# Designing a minibinder for flavodoxin/ferredoxin oxidoreductase subunit gamma

The target is flavodoxin/ferredoxin oxidoreductase subunit gamma, or possibly one domain of it.

Target sequence: MLNEIICAGFGGQGVLTAGKIIMYVAYKAEKKITWFPSYGNEMRGGSANCNVVVSDEKIANPCVKNPDILLGMNSVSVDKYESLMKKNGYMFVNESLVSKDRKYREDINVIRVPVTEIAQNLGNEKAANICMLGAMVKNLDLFTKEEFENGMCEYFENQGKGKFNSKNVEAFEAGYDYE

Starting minibinder: MTKEQAKLAFKKFKKAFDEYIELNKGVKNPEEPFTAIIPKEIFDEYVDLLEKYEKEGYKVKVEPLAGEFFEVIISKQ

Computed backbone of the complex, before any changes:
């Protein structure tokens, strides 16, 4: 299995961290992985993106040009990457920051989740990225819920941030459980 | 990792850092540092470049991640 993932958003939306969590969980599942950041100035304050490749096989090209999976945290990111997605790919859209009236390609799977609003309602606004990871895990067969939660918590424990894990799990599950 | 993959990764790292610097051109205290993840098996190839960045006035932190990687964090002084 090969999954080419882009996590895209504004600086400060935690998209690089989201990609590192995906990488860490995939590493624990004994997958081959690559991770690379990308930066741009498409908007005031700039954009930060990361490219994550997860594979059962050796990775020949770590660059992601046509993603299978996009975590799009704002309208600029969605606008930039939608046309580059592979057919039948999955685009997770932060509906809090992208118009509900936006039309999308008919040959991709679009999952809309208002992750910023959900995180704000939990009193944990900075966890919108983790909420989106919950939605991703729910809608894909890449990881089980338990596998991802355990790996995410371990990731933060290793960073000395384990005390936030109860809130991290809350945000993750809010996204996972979103209908 | 093949020799060709390692060379590509090194070029991508340099390109990403150049992009980060350009994004933060004229910014005294960038909100976020540059971050990248480098496999331990090819990390030796980065040492001279990271030392060059330190000589240029950047603060470079290298931390183990997930057993097989280093997280490299580079911030403006």
């Amino acid at each position: 299995m090969l999954n080419e993932i882009i996590c895209a958003g504004f600086g400060g939306q935690g998209v690089l961290t989201a990609g590192k969590i995906i990488m860490y969980v995939a590493y624990k599942a004994e997958k081959k992985i690559t991770w690379f950041p990308s930066y741009g100035n498409e908007m005031r304050g700039g954009s930060a993106n990361c490219n994550v490749v997860v594979s059962d096989e050796k990775i020949a090209n770590p660059c992601v040009k046509n993603p299978d999976i996009l975590l799009g945290m704002n309208s600029v990111s969605v606008d930039k990457y939608e046309s580059l997605m592979k057919k039948n790919g999955y685009m997770f859209v932060n509906e809090s920051l992208v118009s509900k009236d936006r039309k999308y390609r008919e040959d991709i799977n679009v999952i809309r989740v208002p992750v910023t609003e959900i995180a704000q309602n939990l009193g944990n606004e900075k966890a919108a990225n983790i909420c989106m990871l919950g939605a991703m895990v729910k809608n894909l067969d890449l990881f089980t819920k338990e596998e991802f939660e355990n790996g995410m918590c371990e990731y933060f424990e290793n960073q000395g941030k384990g005390k936030f894990n109860s809130k991290n799990v809350e945000a993750f599950e809010a996204g996972y459980d979103y209908e | 990792m093949t020799k060709e993959q390692a060379k590509l990764a090194f070029k991508k790292f340099k390109k990403a850092f150049d992009e980060y610097i350009e994004l933060n051109k004229g910014v005294k205290n960038p909100e976020e540092p540059f971050t990248a993840i480098i496999p331990k098996e090819i990390f030796d190839e980065y040492v001279d470049l990271l030392e060059k960045y330190e000589k240029e006035g950047y603060k470079v932190k290298v931390e183990p991640l997930a057993g097989e990687f280093f997280e490299v964090i580079i911030s403006k002084q």

All structures and effects on binding described here are computed predictions, presumably reasonable guesses but never measured.

## Variant 1: T35P

Q: What does T35P, in the binder's first strand, do to the starting design?

A: It is predicted to be damaging, and the starting sequence remains the working design. Thr35 lies against the target's Lys20 and hydrogen-bonds to it, while also making a backbone hydrogen bond to the target's Tyr39. Proline lacks both a hydroxyl and a backbone NH and fits poorly in strands, which may explain the result. The variant cannot be placed reliably on the target, so its contacts are unknown.

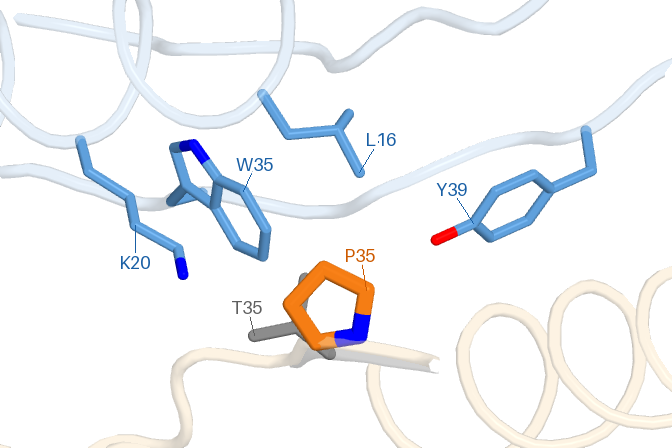
T35P with the target's Leu16, Lys20, Trp35 and Tyr39, showing the old side chain in gray, the new one in orange and target residues in blue. These views use one predicted model apiece and draw its polar contacts as dashes; the description keeps to bonds found in a majority of the models.

## Variant 2: F69I

Q: How does F69I fare in the binder's third strand?

A: The mutation is predicted to be tolerated, with no clear gain, and is not kept. Phe69 touches the target's Tyr27 and Ile33, whereas the smaller isoleucine reaches only Ile33. A hydrophobic side chain apparently suffices here without an aromatic ring.

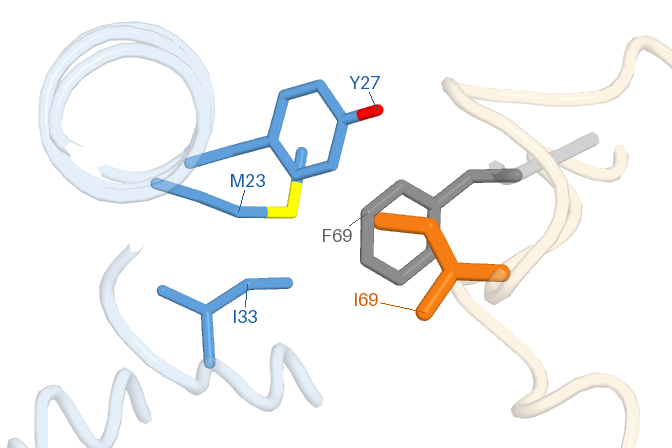
F69I beside the target's Met23, Tyr27 and Ile33.

## Variant 3: K12M

Q: What follows from K12M in the binder's first helix?

A: K12M is predicted to boost binding greatly, and it enters the working design. Lys12 rests against the target's Phe36 and Cys63; methionine keeps those contacts and adds Pro62. This patch is largely nonpolar, so it probably suits a flexible, uncharged chain better than one ending in a charge. The gain comes even though the binder's Thr35 loses its backbone hydrogen bond to the target's Tyr39.

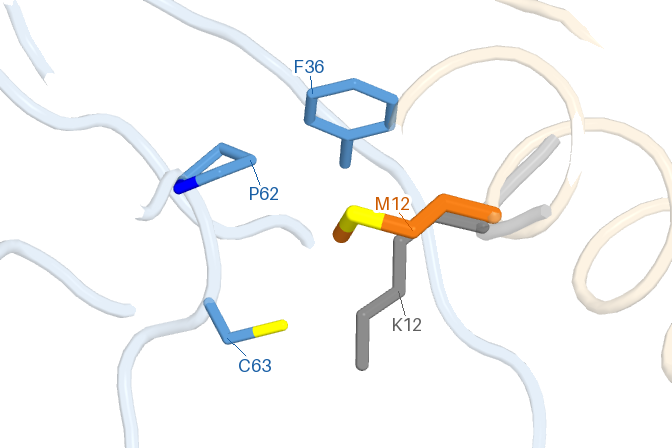
K12M with the target's Phe36, Pro62 and Cys63.

## Variant 4: I37M and A66E

Q: What happens with I37M in the binder's first strand and A66E in a loop?

A: Together they are predicted to be very harmful, and both are dropped. Met37 meets the same target residues as isoleucine: Lys20, Met23 and Trp35. Glu66 gives up alanine's packing against the target's Tyr24 and Tyr27 and its backbone hydrogen bond to Tyr27. It gains a hydrogen bond to Tyr24 and a salt bridge to Lys28, but sits near the target's negatively charged Glu154. The binder's Phe69 also shifts from the target's Tyr27 to Met23.

Charge repulsion, a looser hold on Tyr27 or a poorer fit at position 37 could each contribute, and this variant cannot separate them.

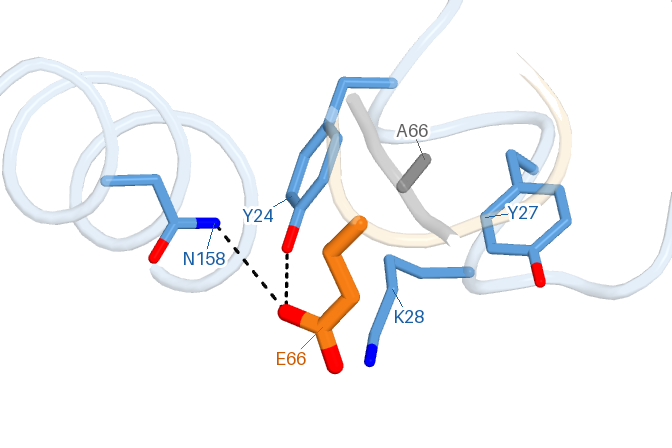
A66E among the target's Tyr24, Tyr27, Lys28 and Asn158.

## Variant 5: A9E

Q: What is the effect of A9E in the binder's first helix?

A: This mutation is predicted to be advantageous and is carried forward. Ala9 touches only the target's Phe36, while glutamate extends to Pro62 as well. No salt bridge appears, so the benefit probably comes from the longer chain covering more of this patch.

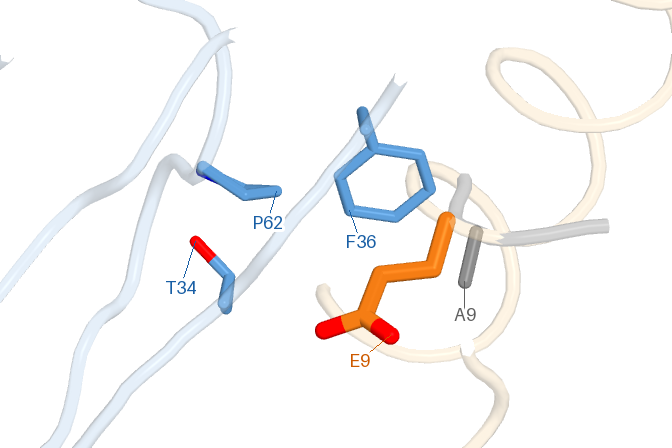
A9E next to the target's Thr34, Phe36 and Pro62.

## Variant 6: E19Q

Q: How does the design respond to E19Q, further along the same helix?

A: Predicted binding is essentially unchanged, so Glu19 stays. Both glutamate and glutamine lie against the target's Tyr39 and hydrogen-bond to its backbone. An amide can make this bond as well as a carboxylate, suggesting that the charge is dispensable.

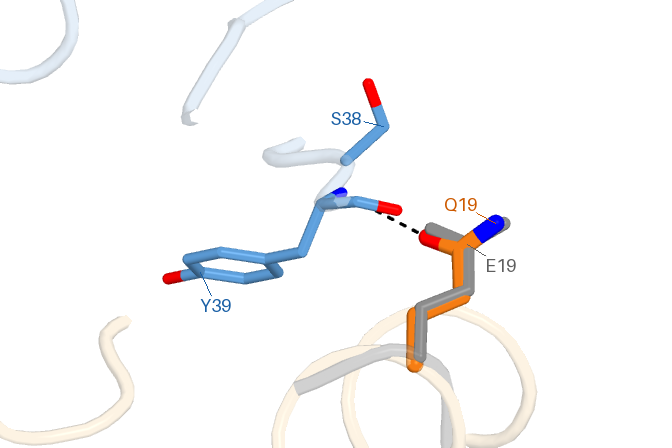
E19Q with the target's Ser38 and Tyr39.

## Variant 7: Q5M

Q: What does Q5M do near the start of the binder's first helix?

A: It is predicted to be harmless but no real help, and is left out. Gln5 hydrogen-bonds to the backbone of the target's Ile59. Methionine instead nestles against Ile59, Ala60 and Pro62 in that loop. The new packing seems roughly to repay the lost polar bond.

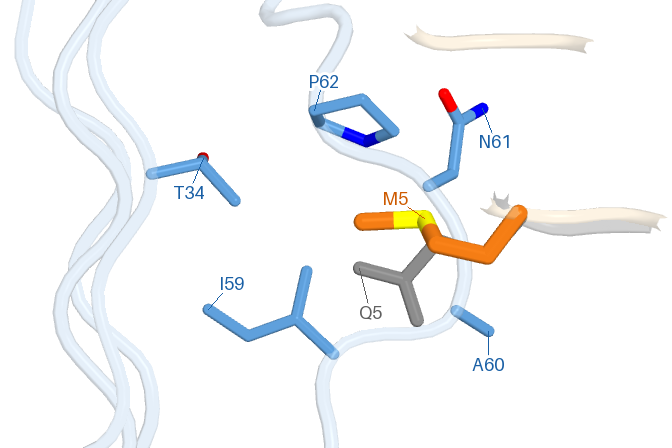
Q5M near the target's Thr34, Ile59, Ala60, Asn61 and Pro62.

## Variant 8: L23M and A66L

Q: How do L23M, in the binder's first helix, and A66L, in a loop, fare together?

A: The pair is predicted to be helpful, and both join the working design. At binder position 23, methionine retains leucine's contacts with the target's Tyr39 and Gly46 but exchanges Asn41 for Gly40. Leu66 preserves alanine's contacts with the target's Tyr24 and Tyr27, including the backbone hydrogen bond. The binder's Glu68 also gains a hydrogen bond to Tyr27.

A flexible methionine may fit the glycine-rich stretch better, and leucine may cover more of the tyrosine rings. Neither mutation can be credited alone.

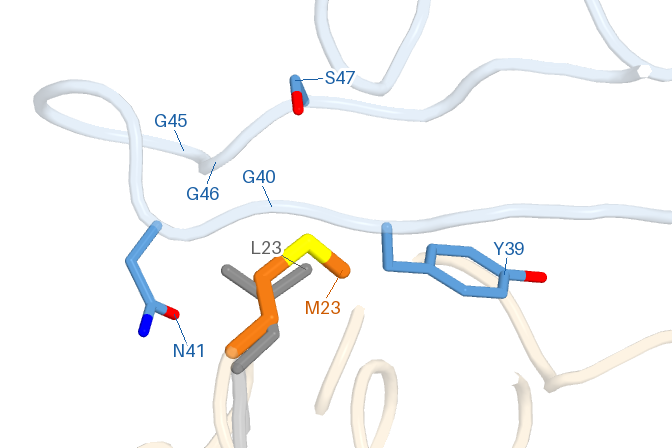
L23M with the target's Tyr39, Gly40, Asn41, Gly45, Gly46 and Ser47.

## Variant 9: E9W and F34Y

Q: What comes of combining E9W in the binder's first helix with F34Y in its first strand?

A: The combination is predicted to diminish binding and is discarded. Trp9 keeps glutamate's contact with the target's Pro62 but trades Phe36 for Thr34. Tyr34 still meets the target's Tyr39 but loses phenylalanine's contact with Pro37. Elsewhere, the binder's Leu8 leaves Pro62, and its Gln5 and Glu32 lose their hydrogen bonds to the backbone of the target's Ile59 and Gly12, respectively. Such scattered losses suggest that added bulk shifts the binder, though either mutation could be responsible.

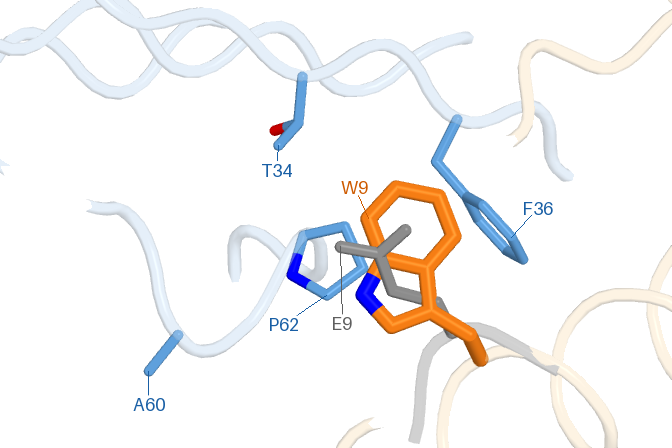
E9W beside the target's Thr34, Phe36, Ala60 and Pro62.

## Variant 10: G67P

Q: What does G67P do in the loop before the binder's third strand?

A: Proline is predicted to be tolerated here, without enough benefit to be kept. Gly67 has no lasting contact with the target, while Pro67 touches its Tyr27. Meanwhile, the binder's Ile37 loses contact with the target's Lys20, so the changes may offset each other.

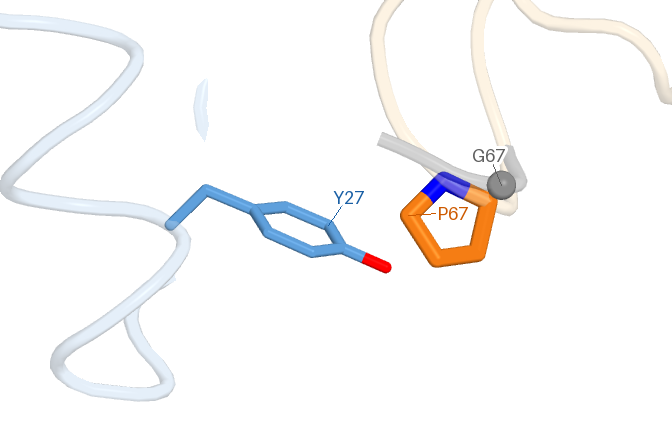
G67P next to the target's Tyr27.

## Variant 11: T2S

Q: What is the effect of T2S at the binder's N terminus?

A: The predicted effect is negligible, and Thr2 remains. Neither threonine nor serine engages the target consistently, so removing a methyl group here probably leaves the interface as it is.

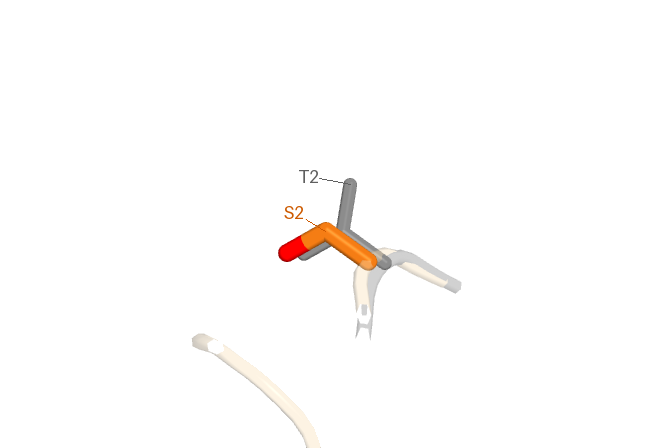
T2S, with no target residue close enough to be drawn.

## Variant 12: E51K

Q: How does E51K fare in the binder's second helix?

A: This charge reversal is predicted to be neutral and is not adopted. Neither side chain makes a stable contact with the target. The binder's Leu65 picks up a contact with the target's Tyr24, but to no evident benefit.

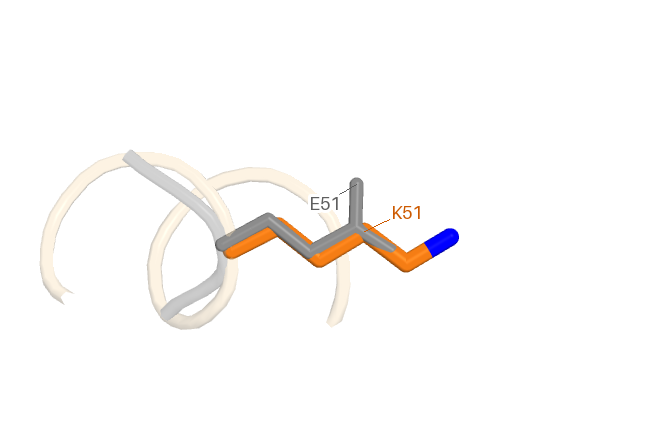
E51K, with no target residue near enough to appear.

## Variant 13: E19Q

Q: What does E19Q do now that the working design carries L23M and A66L?

A: Again it is predicted to be harmless, and again glutamate is retained. Glutamine reproduces both the packing against the target's Tyr39 and the hydrogen bond to its backbone. The methionine one helical turn away does not seem to alter what this position needs.

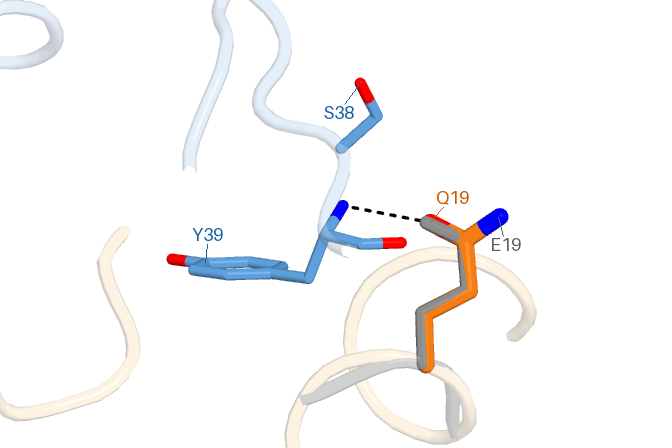
E19Q alongside the target's Ser38 and Tyr39.

## Variant 14: I37T

Q: What happens with I37T in the binder's first strand?

A: I37T is predicted to diminish binding sharply, so isoleucine stays. Ile37 fits against the target's Lys20, Met23 and Trp35. Threonine loses Lys20 and only grazes the other two, and the binder's Glu32 loses its hydrogen bond to the backbone of the target's Gly12.

Threonine is branched like isoleucine but smaller and polar, so it probably leaves a hydrophobic site underfilled. With methionine tried only in the unfavorable pair of variant 4, it remains unclear whether isoleucine's exact shape also matters.

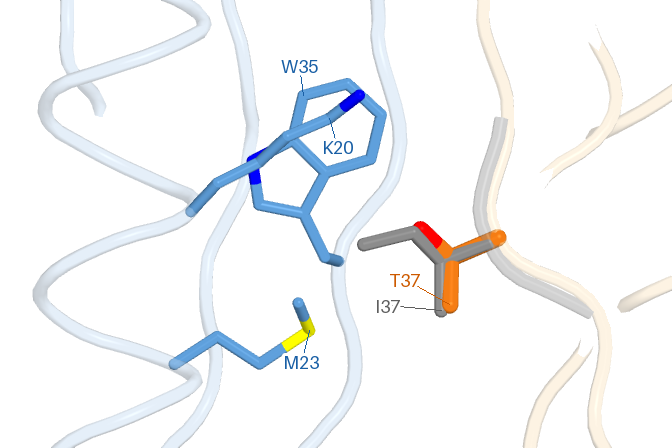
I37T with the target's Lys20, Met23 and Trp35.

## Variant 15: S75E

Q: What does S75E do in the binder's third strand?

A: It is predicted to make little difference, and the working design keeps serine. Position 75 forms no persistent contact with the target as either residue, which is presumably why the added charge goes unnoticed.

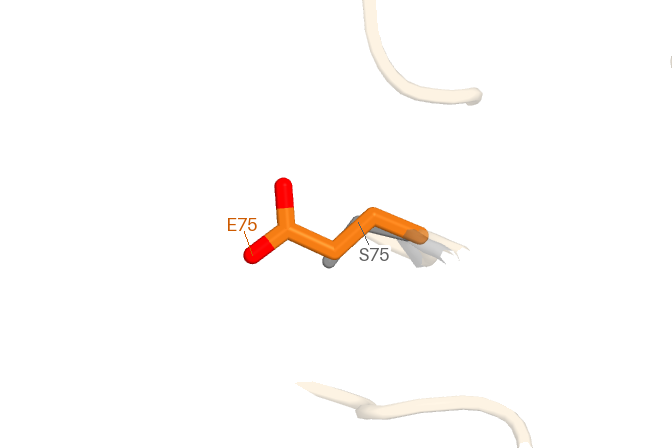
S75E, with no target residue within drawing distance.

## Variant 16: E19Q and E71D

Q: How does E19Q fare when paired with E71D in the binder's third strand?

A: Both are predicted to be tolerated together, but bring no advance and are set aside. Gln19 maintains glutamate's interactions with the target's Tyr39. Asp71, although shorter than glutamate, still forms the salt bridge with the target's Lys20, perhaps because lysine is flexible enough to adjust. The binder's Leu65 also gains a contact with the target's Met23.

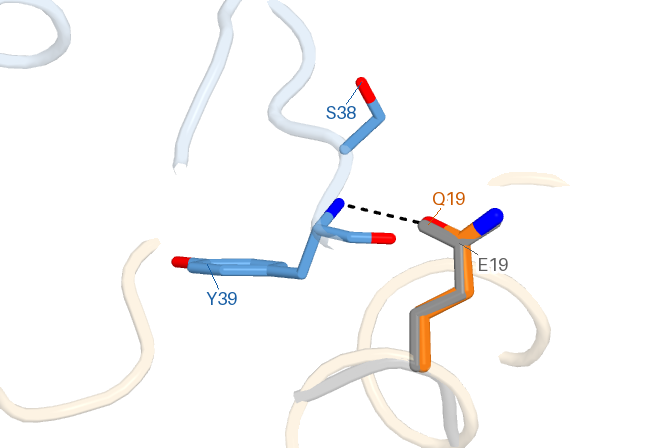
E19Q shown with the target's Ser38 and Tyr39.

## Variant 17: K61R

Q: What follows from K61R in the binder's second strand?

A: No appreciable change in binding is predicted, and Lys61 stays. The mutation preserves the positive charge at a position where neither residue is in regular contact with the target.

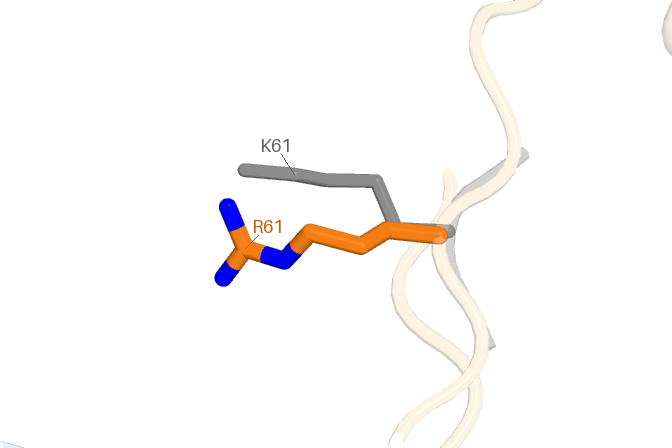
K61R, with no target residue close enough to show.

## Variant 18: L66A and E68K

Q: What do L66A, in a binder loop, and E68K, in the third strand, do together?

A: They are predicted to be damaging, and neither is kept. Ala66 still touches the target's Tyr24 and Tyr27 and keeps the backbone hydrogen bond, but offers less nonpolar surface than leucine. Lys68 lies against Tyr27 without glutamate's hydrogen bond to it. Either change could loosen the predicted grip on these tyrosines, so the pair does not establish the value of Leu66 alone.

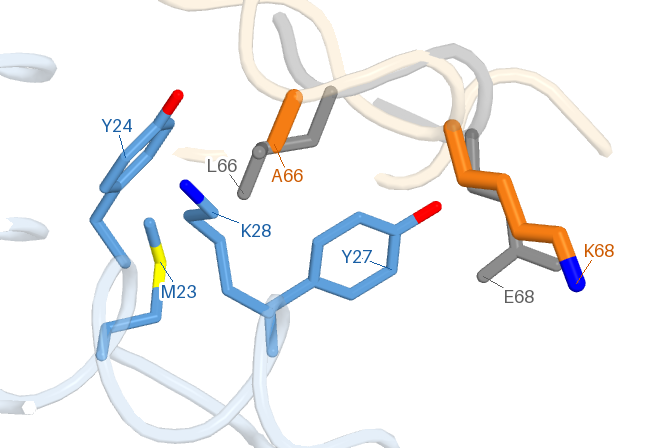
L66A and E68K with the target's Met23, Tyr24, Tyr27 and Lys28.

## The best design

The best design is variant 8, which carries A9E, K12M, L23M and A66L. It is predicted to bind far better than the starting design, and its interface is modelled with confidence.

Final sequence: MTKEQAKLEFKMFKKAFDEYIEMNKGVKNPEEPFTAIIPKEIFDEYVDLLEKYEKEGYKVKVEPLLGEFFEVIISKQ

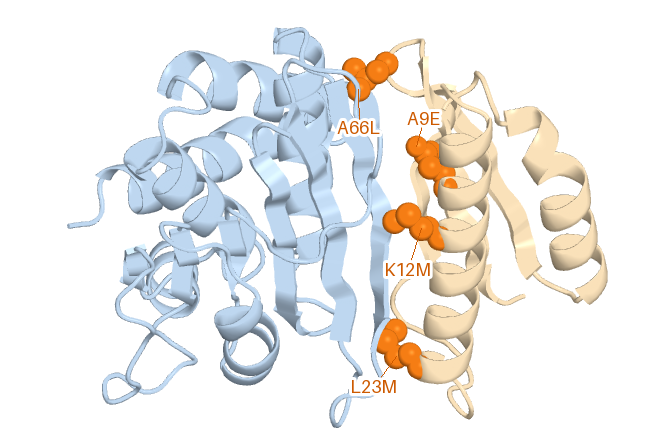
The whole final complex, with the target in pale blue, the binder in pale orange and side chains that differ from the start as orange spheres.

## What this target wants

The predictions favor nonpolar coverage of the target's Phe36, Pro62 and Cys63. Methionine in place of lysine at binder position 12 gives the largest predicted gain, and glutamate at position 9 adds useful reach. Nearby, position 5 accepts either glutamine or methionine.

Around the target's Lys20, Met23 and Trp35, they favor the hydrophobic Ile37, supported by the hydrogen-bonding Thr35. Either acidic residue at binder position 71 can pair with Lys20. The target's Tyr39 is surrounded by the binder's Tyr20, Met23, Phe34 and a glutamate or glutamine at position 19, while the binder's Glu32 hydrogen-bonds to the backbone of the target's Gly12.

Against the target's Tyr24 and Tyr27, the favored arrangement has Leu66 and Glu68, with a hydrophobic residue at binder position 69 reaching the target's Ile33. The support for the binder's Leu66, Glu68 and Met23 comes only from paired mutations.

The predictions argue against proline at binder position 35 and a small polar residue at 37. They also disfavor the pairs I37M with A66E, E9W with F34Y, and L66A with E68K, without singling out either member. The mutations tried away from the interface, at positions 2, 51, 61 and 75, offer no predicted gain.